# Nanobody design against an ABC transporter Uup C-terminal domain-containing protein

The target was a bacterial ABC transporter Uup C-terminal domain-containing protein.

Target sequence: MEVMIMMSTDYVTTQLLQELSEAKTWPARYKQEIDRGSDLSHEIQEADKRIEELERRAKEAMKRLGCVSPETRSVYHGMADMLINWNDFKDSLG

Starting nanobody, numbered sequentially along the chain: QVQLVESGGGLVQAGGSLRLSCAASGSISDADTMGWYRQAPGKQRELVAAIYLFGDTKYADSVKGRFTLSRDNAKNTVYLQMNSLKPEDTAVYYCNVNGFRSYWGQGTQVTVSS

Folding the sequences together gives this model.
């Protein structure tokens, strides 16, 4: 069994979960910068693209992992919480 | 597209109960979250309760132990059972389906009199 194959399976899911968790923190940080007077229009537009990409990767991972995998539940919750936080943040701007 | 139909709002005395319903129609991804937000006059809309694909739930601290969110997957419907209502629960309650795009109902008024 190749170490690269084993590491890439666990590593890919672990990396995705870390990226989802990190993206959940973006609203709070952007809010702080906006409160300090920063214009983050470009950064928010780029973040929106990143959120969409993370959602796509999460959905693809869930299909690959299958509905009974414990990792599927973890990926789903990470994605769902990220989307809630992001959409709440965007709603607060308008 | 997703269409949301809310019902169950109204006027109730403090300590009373209400049950909100939200039926979703149209194409709903298995990964989407359904739930309820509320907005009181002059305040920002806040999450009240969300139910995830696998059935576990999340609640705002202010409603924990008093509100219960449940889902009927066959009907794509969520129910918010609101017990021990307080005047501070007075708000327009919005059903929400959350994914990359967010879909909202028209809102239903809940008024809790003291």

All structures and binding effects here were computed, and only experiments could confirm them.

## Round 1: Tyr52 to Val

The binder's Tyr52, in CDR2, lay against the target's Tyr76, His77 and Ala80 and hydrogen-bonded to its Asp81. According to the structural model, replacing it with Val decreased binding, so the starting design remained the parent, the design on which the next replacement was made. The variant could not be placed reliably on the target. Valine was probably too short to cover the helix surface that the ring had covered.

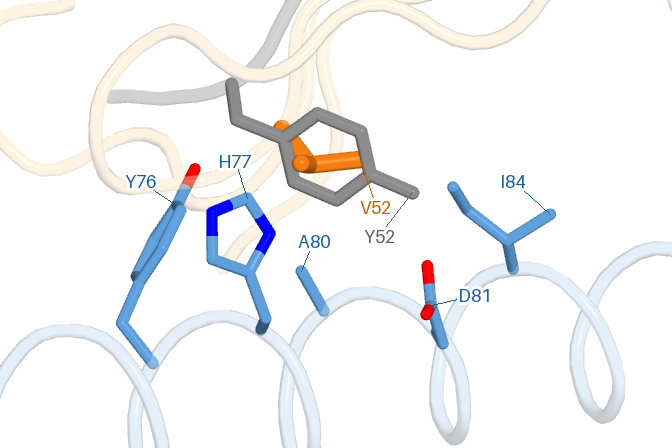
Tyr52 to Val, laid onto the parent's pose near Tyr76, His77, Ala80 and Asp81, with the old side chain gray, the new one orange and target residues blue. The close-ups each come from a single predicted structure, whose polar contacts are dashed; the text counts only contacts that most of the models share.

## Round 2: Asn98 to Thr

In the binder's CDR3, Asn98 rested against the target's Ile84 and hydrogen-bonded to its Asn87. Introducing Thr was a predicted setback for binding, and the parent stayed. The modelled pose was uncertain, but threonine's shorter, branched side chain may have been unable to reach Asn87 as the amide had.

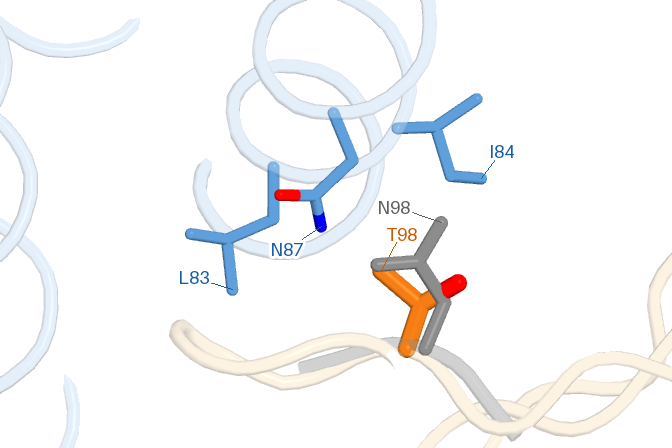
Asn98 to Thr, with the target's Leu83, Ile84 and Asn87.

## Round 3: Tyr52 to Leu

Leu took the place of the binder's Tyr52, whose ring met the target's Tyr76, His77 and Ala80 and whose hydroxyl bonded to Asp81. The edited binder was expected to bind less strongly and was dropped. No dependable pose emerged. Leucine is larger than valine but not flat, which suggested that hydrophobic bulk alone was insufficient.

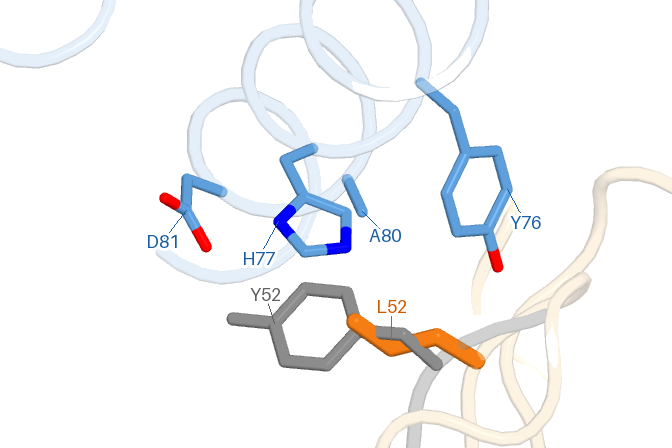
Tyr52 to Leu, with the target's Tyr76, His77, Ala80 and Asp81.

## Round 4: Asp56 to Tyr

The binder's Asp56, in CDR2, formed a salt bridge with the target's Arg73 and a hydrogen bond with its His77. The modelled complex suggested that Tyr here loosened binding, and the parent was kept. The variant's position was unresolved. Exchanging a small carboxylate for a bulky neutral ring would have removed the charge pairing, a plausible cause.

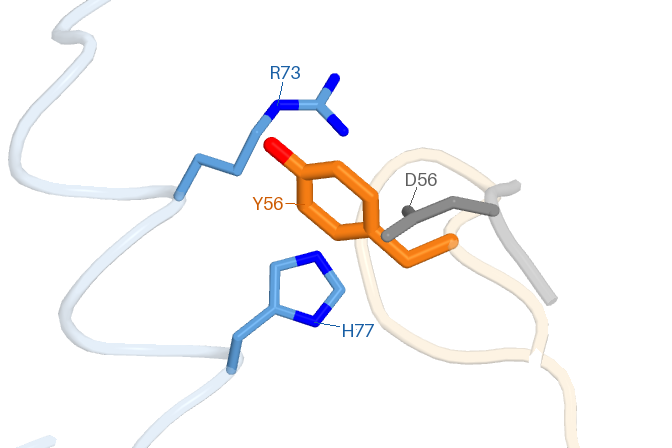
Asp56 to Tyr, laid onto the parent's pose beside the target's Arg73 and His77.

## Round 5: Tyr52 to Gln

The binder's Tyr52 was replaced with Gln at its contact with the target's Tyr76, His77, Ala80 and Asp81. The predicted effect was to reduce binding, and the variant was set aside without a trustworthy pose. Glutamine could in principle donate a hydrogen bond to Asp81, but its flexible chain probably could not supply the ring's broad surface.

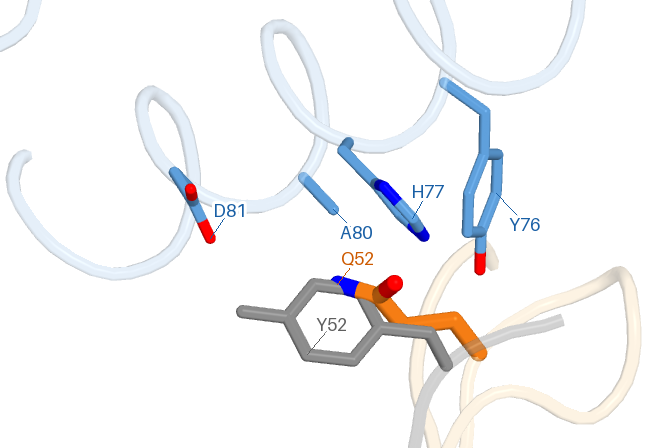
Tyr52 to Gln, with the target's Tyr76, His77, Ala80 and Asp81.

## Round 6: Asn98 to Gly

This round replaced the binder's Asn98, the neighbor of the target's Ile84 and hydrogen-bond partner of its Asn87, with Gly. In the model, binding decreased, so the parent stood. The pose was again uncertain. Glycine has no side chain to make either contact and may also have made CDR3 more flexible.

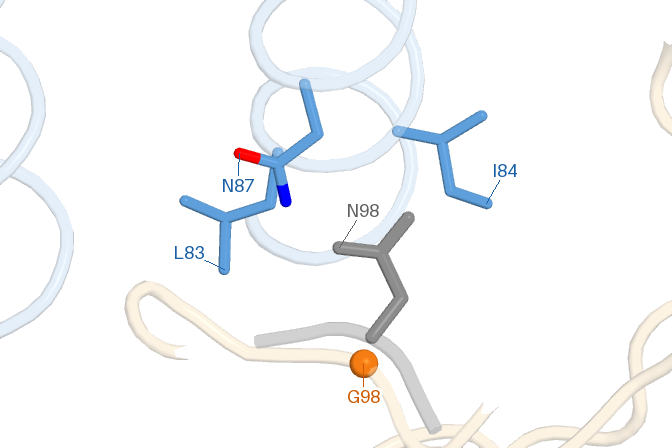
Asn98 to Gly, with the target's Leu83, Ile84 and Asn87.

## Round 7: Lys58 to Leu

The binder's Lys58, in CDR2, only grazed the target's Asp81. Introducing Leu was computed to be a setback for binding and was not retained. There was no reliable pose, and so faint a contact explained little. A positive charge near this acidic residue may have helped even without close pairing.

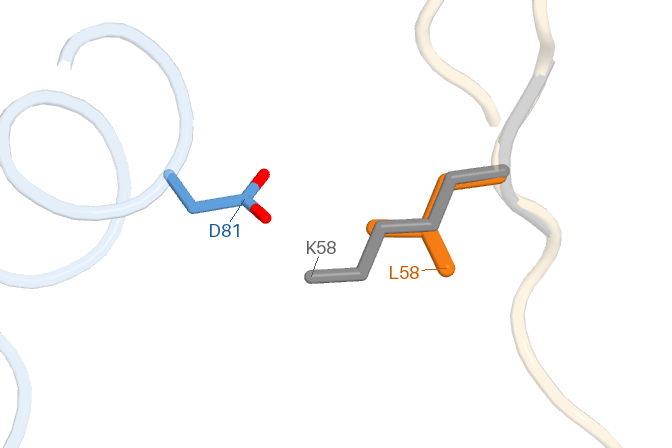
Lys58 to Leu, laid onto the parent's pose near the target's Asp81.

## Round 8: Phe100 to Met

The binder's Phe100, in CDR3, nestled against the target's Asp48, Ile51, Glu52 and Glu55, and its backbone hydrogen-bonded to Glu55. With Met here, the binder was predicted to bind less strongly, leaving the parent unchanged. The model did not settle on a pose. A narrow, flexible side chain probably filled this site less well than a rigid ring.

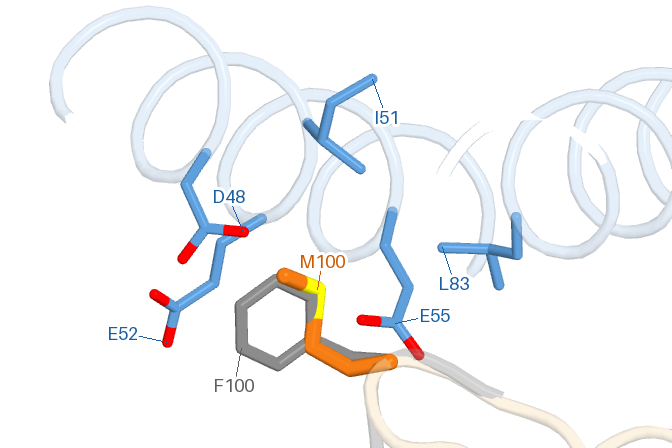
Phe100 to Met, with the target's Asp48, Ile51, Glu52, Glu55 and Leu83.

## Round 9: Tyr52 to Trp

Trp replaced the binder's Tyr52, which sat against the target's Tyr76, His77 and Ala80 and bonded to Asp81. The modelling suggested looser binding than for the parent, which was retained. No convincing pose was found. Tryptophan is aromatic, but its fused rings may have been too wide for the space.

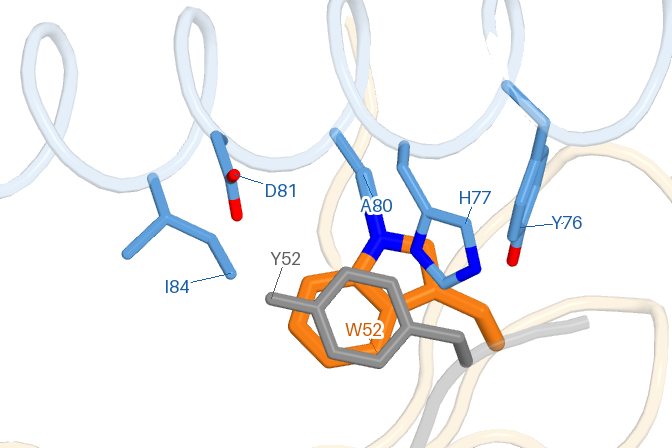
Tyr52 to Trp, with the target's Tyr76, His77, Ala80, Asp81 and Ile84.

## Round 10: Ser102 to Asn

The binder's Ser102, in CDR3, made only marginal contact with the target's Asn87. Replacing it with Asn greatly improved predicted binding, and this variant became the parent. Asn102 lay directly against Asn87. Its longer polar side chain probably closed a gap at the edge of the interface, although that modest change did not fully explain so large a gain.

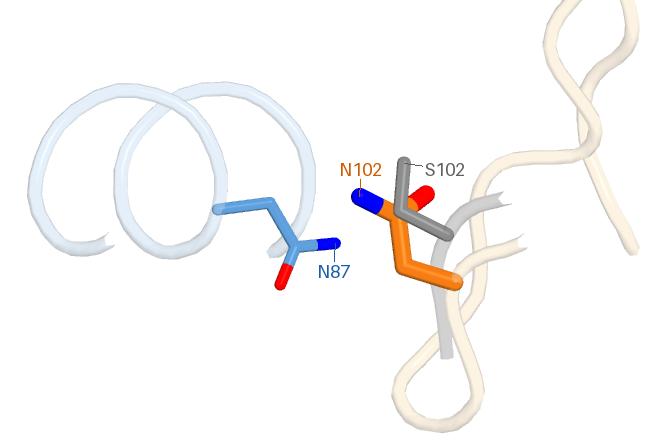
Ser102 to Asn, with the target's Asn87.

## Round 11: Tyr52 to Phe

In the new parent, the binder's Tyr52 still met the target's Tyr76, His77 and Ala80 and hydrogen-bonded to Asp81. According to the model, replacing it with Phe left binding about the same, and Tyr was kept. Phe52 lost the hydrogen bond, preserved the other contacts and also reached the target's Ile84. Together with the earlier replacements here, this suggested that a six-membered aromatic ring mattered more than the hydroxyl.

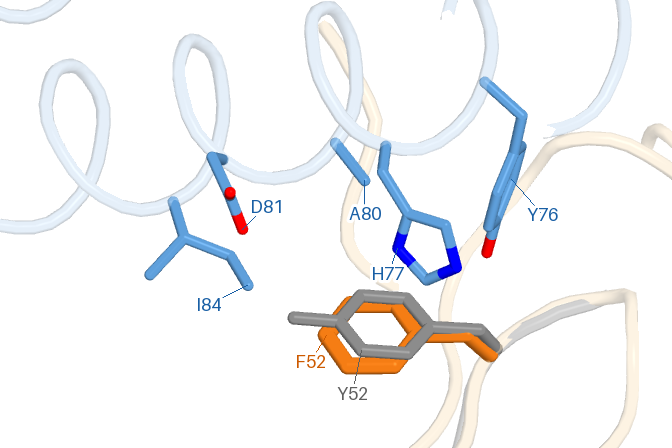
Tyr52 to Phe, with the target's Tyr76, His77, Ala80, Asp81 and Ile84.

## Round 12: Leu53 to Ile

The binder's Leu53, in CDR2, leaned on the target's Tyr76 and made a backbone hydrogen bond to it. Introducing Ile was a predicted improvement, carried forward alongside Asn102. Ile53 made the same contacts, so they did not account for the gain. Branching closer to the backbone may have steadied the loop.

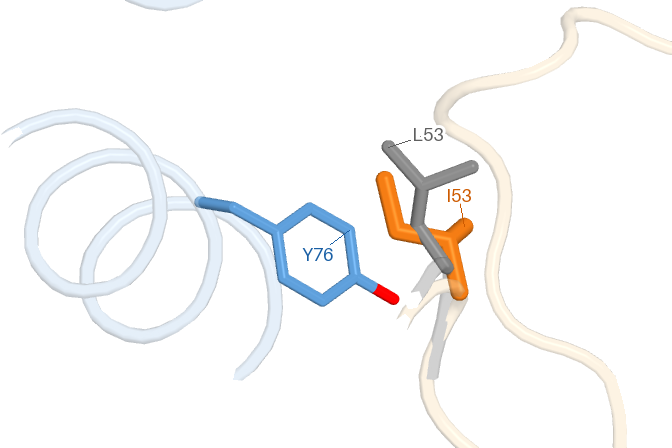
Leu53 to Ile, with the target's Tyr76.

## Round 13: Gly99 to Gln

The binder's Gly99, in CDR3, hydrogen-bonded through its backbone to the target's Asn87. With Gln here, the binder was expected to bind far less strongly, and the parent stayed. Gln99 lost that bond and merely brushed the target's Glu55.

Elsewhere, the binder's Ala31, Thr33 and Tyr37 lost contacts with the target's Lys59, Tyr76 and Asp88, respectively. The binder's Asp32 and Asp56 gained contact with the target's Met79 and His77, and its Lys58 formed a salt bridge with Asp81. Such scattered changes suggested that the binder had shifted to accommodate the added side chain.

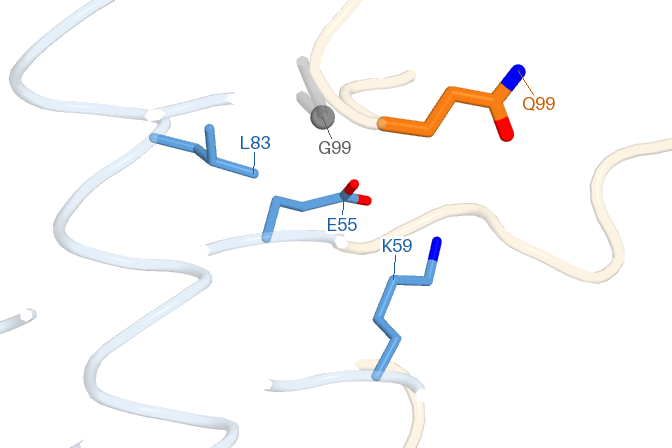
Gly99 to Gln, with the target's Glu55, Lys59 and Leu83.

## Round 14: Thr33 to Asn

In CDR1, the binder's Thr33 hydrogen-bonded to the target's Tyr76. The modelling suggested that Asn here loosened binding sharply, and it was not adopted. The variant could not be positioned with confidence. Asparagine is also polar, but its longer side chain may have crowded the site or missed the bond's geometry.

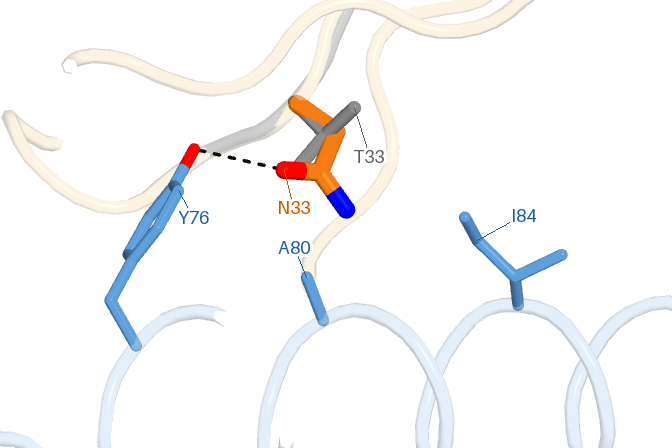
Thr33 to Asn, with the target's Tyr76, Ala80 and Ile84.

## Round 15: Gly99 to Val

Val replaced the binder's Gly99, whose backbone bonded to the target's Asn87. The computed effect was a large reduction in binding, so Gly remained. No reliable pose was obtained. With both a polar and a hydrophobic side chain disfavored, the position probably had little spare room or needed a backbone shape that glycine adopts most easily.

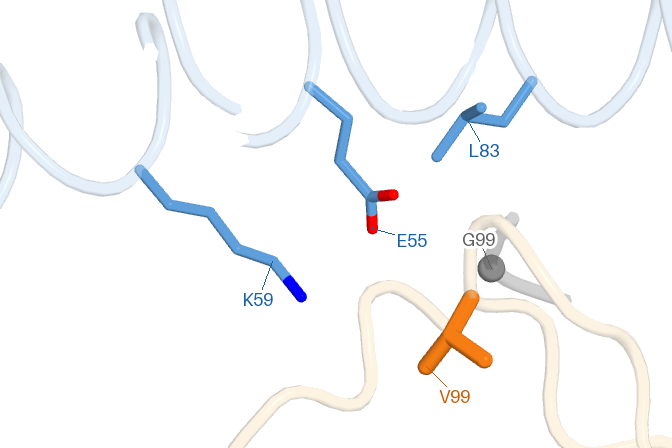
Gly99 to Val, with the target's Glu55, Lys59 and Leu83.

## Round 16: Phe100 to Tyr

In this parent, the binder's Phe100 touched the target's Asp48, Ile51, Glu52 and Leu83, with a backbone hydrogen bond to Glu55. According to the structural model, replacing it with Tyr increased binding, and the variant became the parent. Tyr100 gave up Ile51 and Leu83, kept the other contacts and added a hydrogen bond to Asp48. The hydroxyl probably suited this acidic patch by offering a donor while leaving the ring intact.

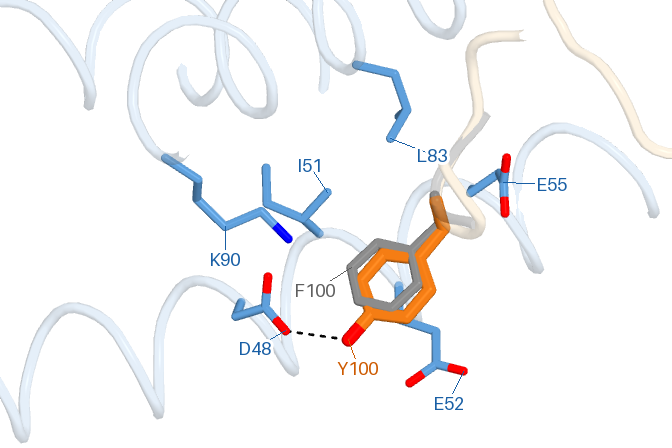
Phe100 to Tyr, with the target's Asp48, Ile51, Glu52, Glu55 and Leu83.

## Round 17: Asp32 to Phe

The binder's Asp32, in CDR1, formed a salt bridge with the target's Lys59 but sat near the like-charged Glu55. It also touched the target's Met79 and Ala80 and made a backbone hydrogen bond to Tyr76. Introducing Phe was predicted to be roughly neutral, and Asp was kept.

Phe32 preserved the backbone bond and lay against the target's Glu55, Lys59, Met62, Tyr76, Met79, Ala80 and Leu83. The binder's Leu47 and Tyr100 also gained contact with the target's Ile84 and Ile51, respectively. Broader packing and relief of the repulsion may simply have offset the lost salt bridge.

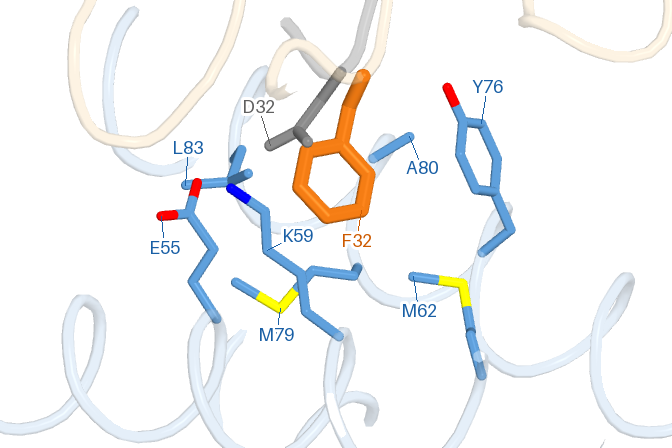
Asp32 to Phe, with the target's Glu55, Lys59, Met62, Tyr76, Met79, Ala80 and Leu83.

## Round 18: Tyr100 to His

The binder's Tyr100 rested on the target's Asp48 and Glu52, hydrogen-bonding to Asp48 and, through its backbone, to Glu55. With His here, the binder was predicted to bind far less strongly, and the parent stood. His100 touched and hydrogen-bonded to Glu55 alone, its smaller ring probably unable to span the patch.

The binder's Gln44 also lost contact with the target's Ser92. New interactions from the binder's Asp32 to the target's Tyr76, and from Asn102 to Asp91, evidently did not compensate.

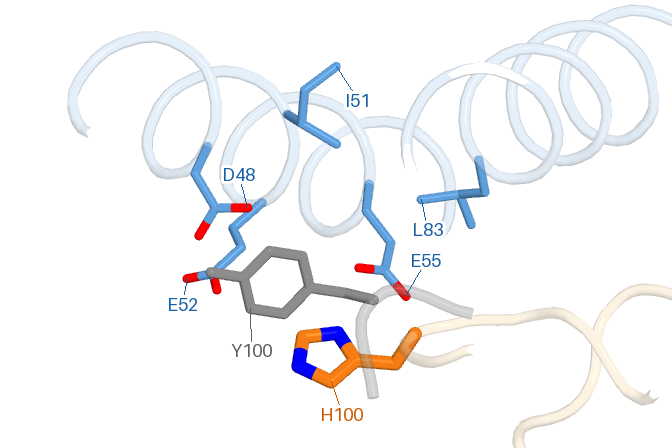
Tyr100 to His, with the target's Asp48, Ile51, Glu52, Glu55 and Leu83.

## The final design

The best design came from round 16 and carried Leu53 to Ile, Phe100 to Tyr and Ser102 to Asn. It had a confidently modelled interface and was predicted to bind far better than the starting nanobody.

Final sequence: QVQLVESGGGLVQAGGSLRLSCAASGSISDADTMGWYRQAPGKQRELVAAIYIFGDTKYADSVKGRFTLSRDNAKNTVYLQMNSLKPEDTAVYYCNVNGYRNYWGQGTQVTVSS

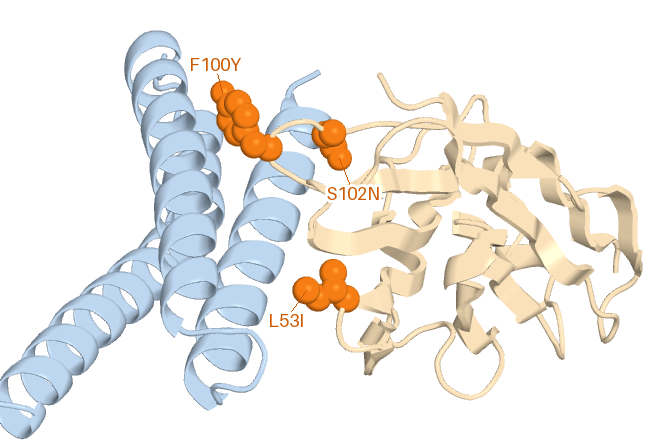
The final complex, with the target pale blue, the binder pale orange and the side chains that differ from the start as orange spheres.

## What the predictions favored

Along the target's helical stretch from Arg73 to Asp81, the predictions favored Tyr or Phe at binder position 52, with Ile53 and Phe54 against the target's Tyr76. The binder's Asp56 ended with a hydrogen bond to the target's His77.

Around the target's Ile84 and Asn87, they favored binder amides at 98 and 102 and glycine at 99. Facing the target's acidic Asp48, Glu52 and Glu55, binder position 100 did best with tyrosine, which combined a ring with a hydrogen-bond donor.

Binder position 32 tolerated either Asp or Phe. The framework also took part, with the binder's Tyr37, Gln44 and Arg45 meeting the target's Asp88, Ser92 and Asp91, respectively, though these positions were never varied.

The predictions argued against non-aromatic or oversized residues at binder position 52, shorter side chains at 98, added bulk at 99 and Met or His at 100. They also disfavored Asn at 33 and exchanging the charged Asp56 and Lys58 for Tyr and Leu.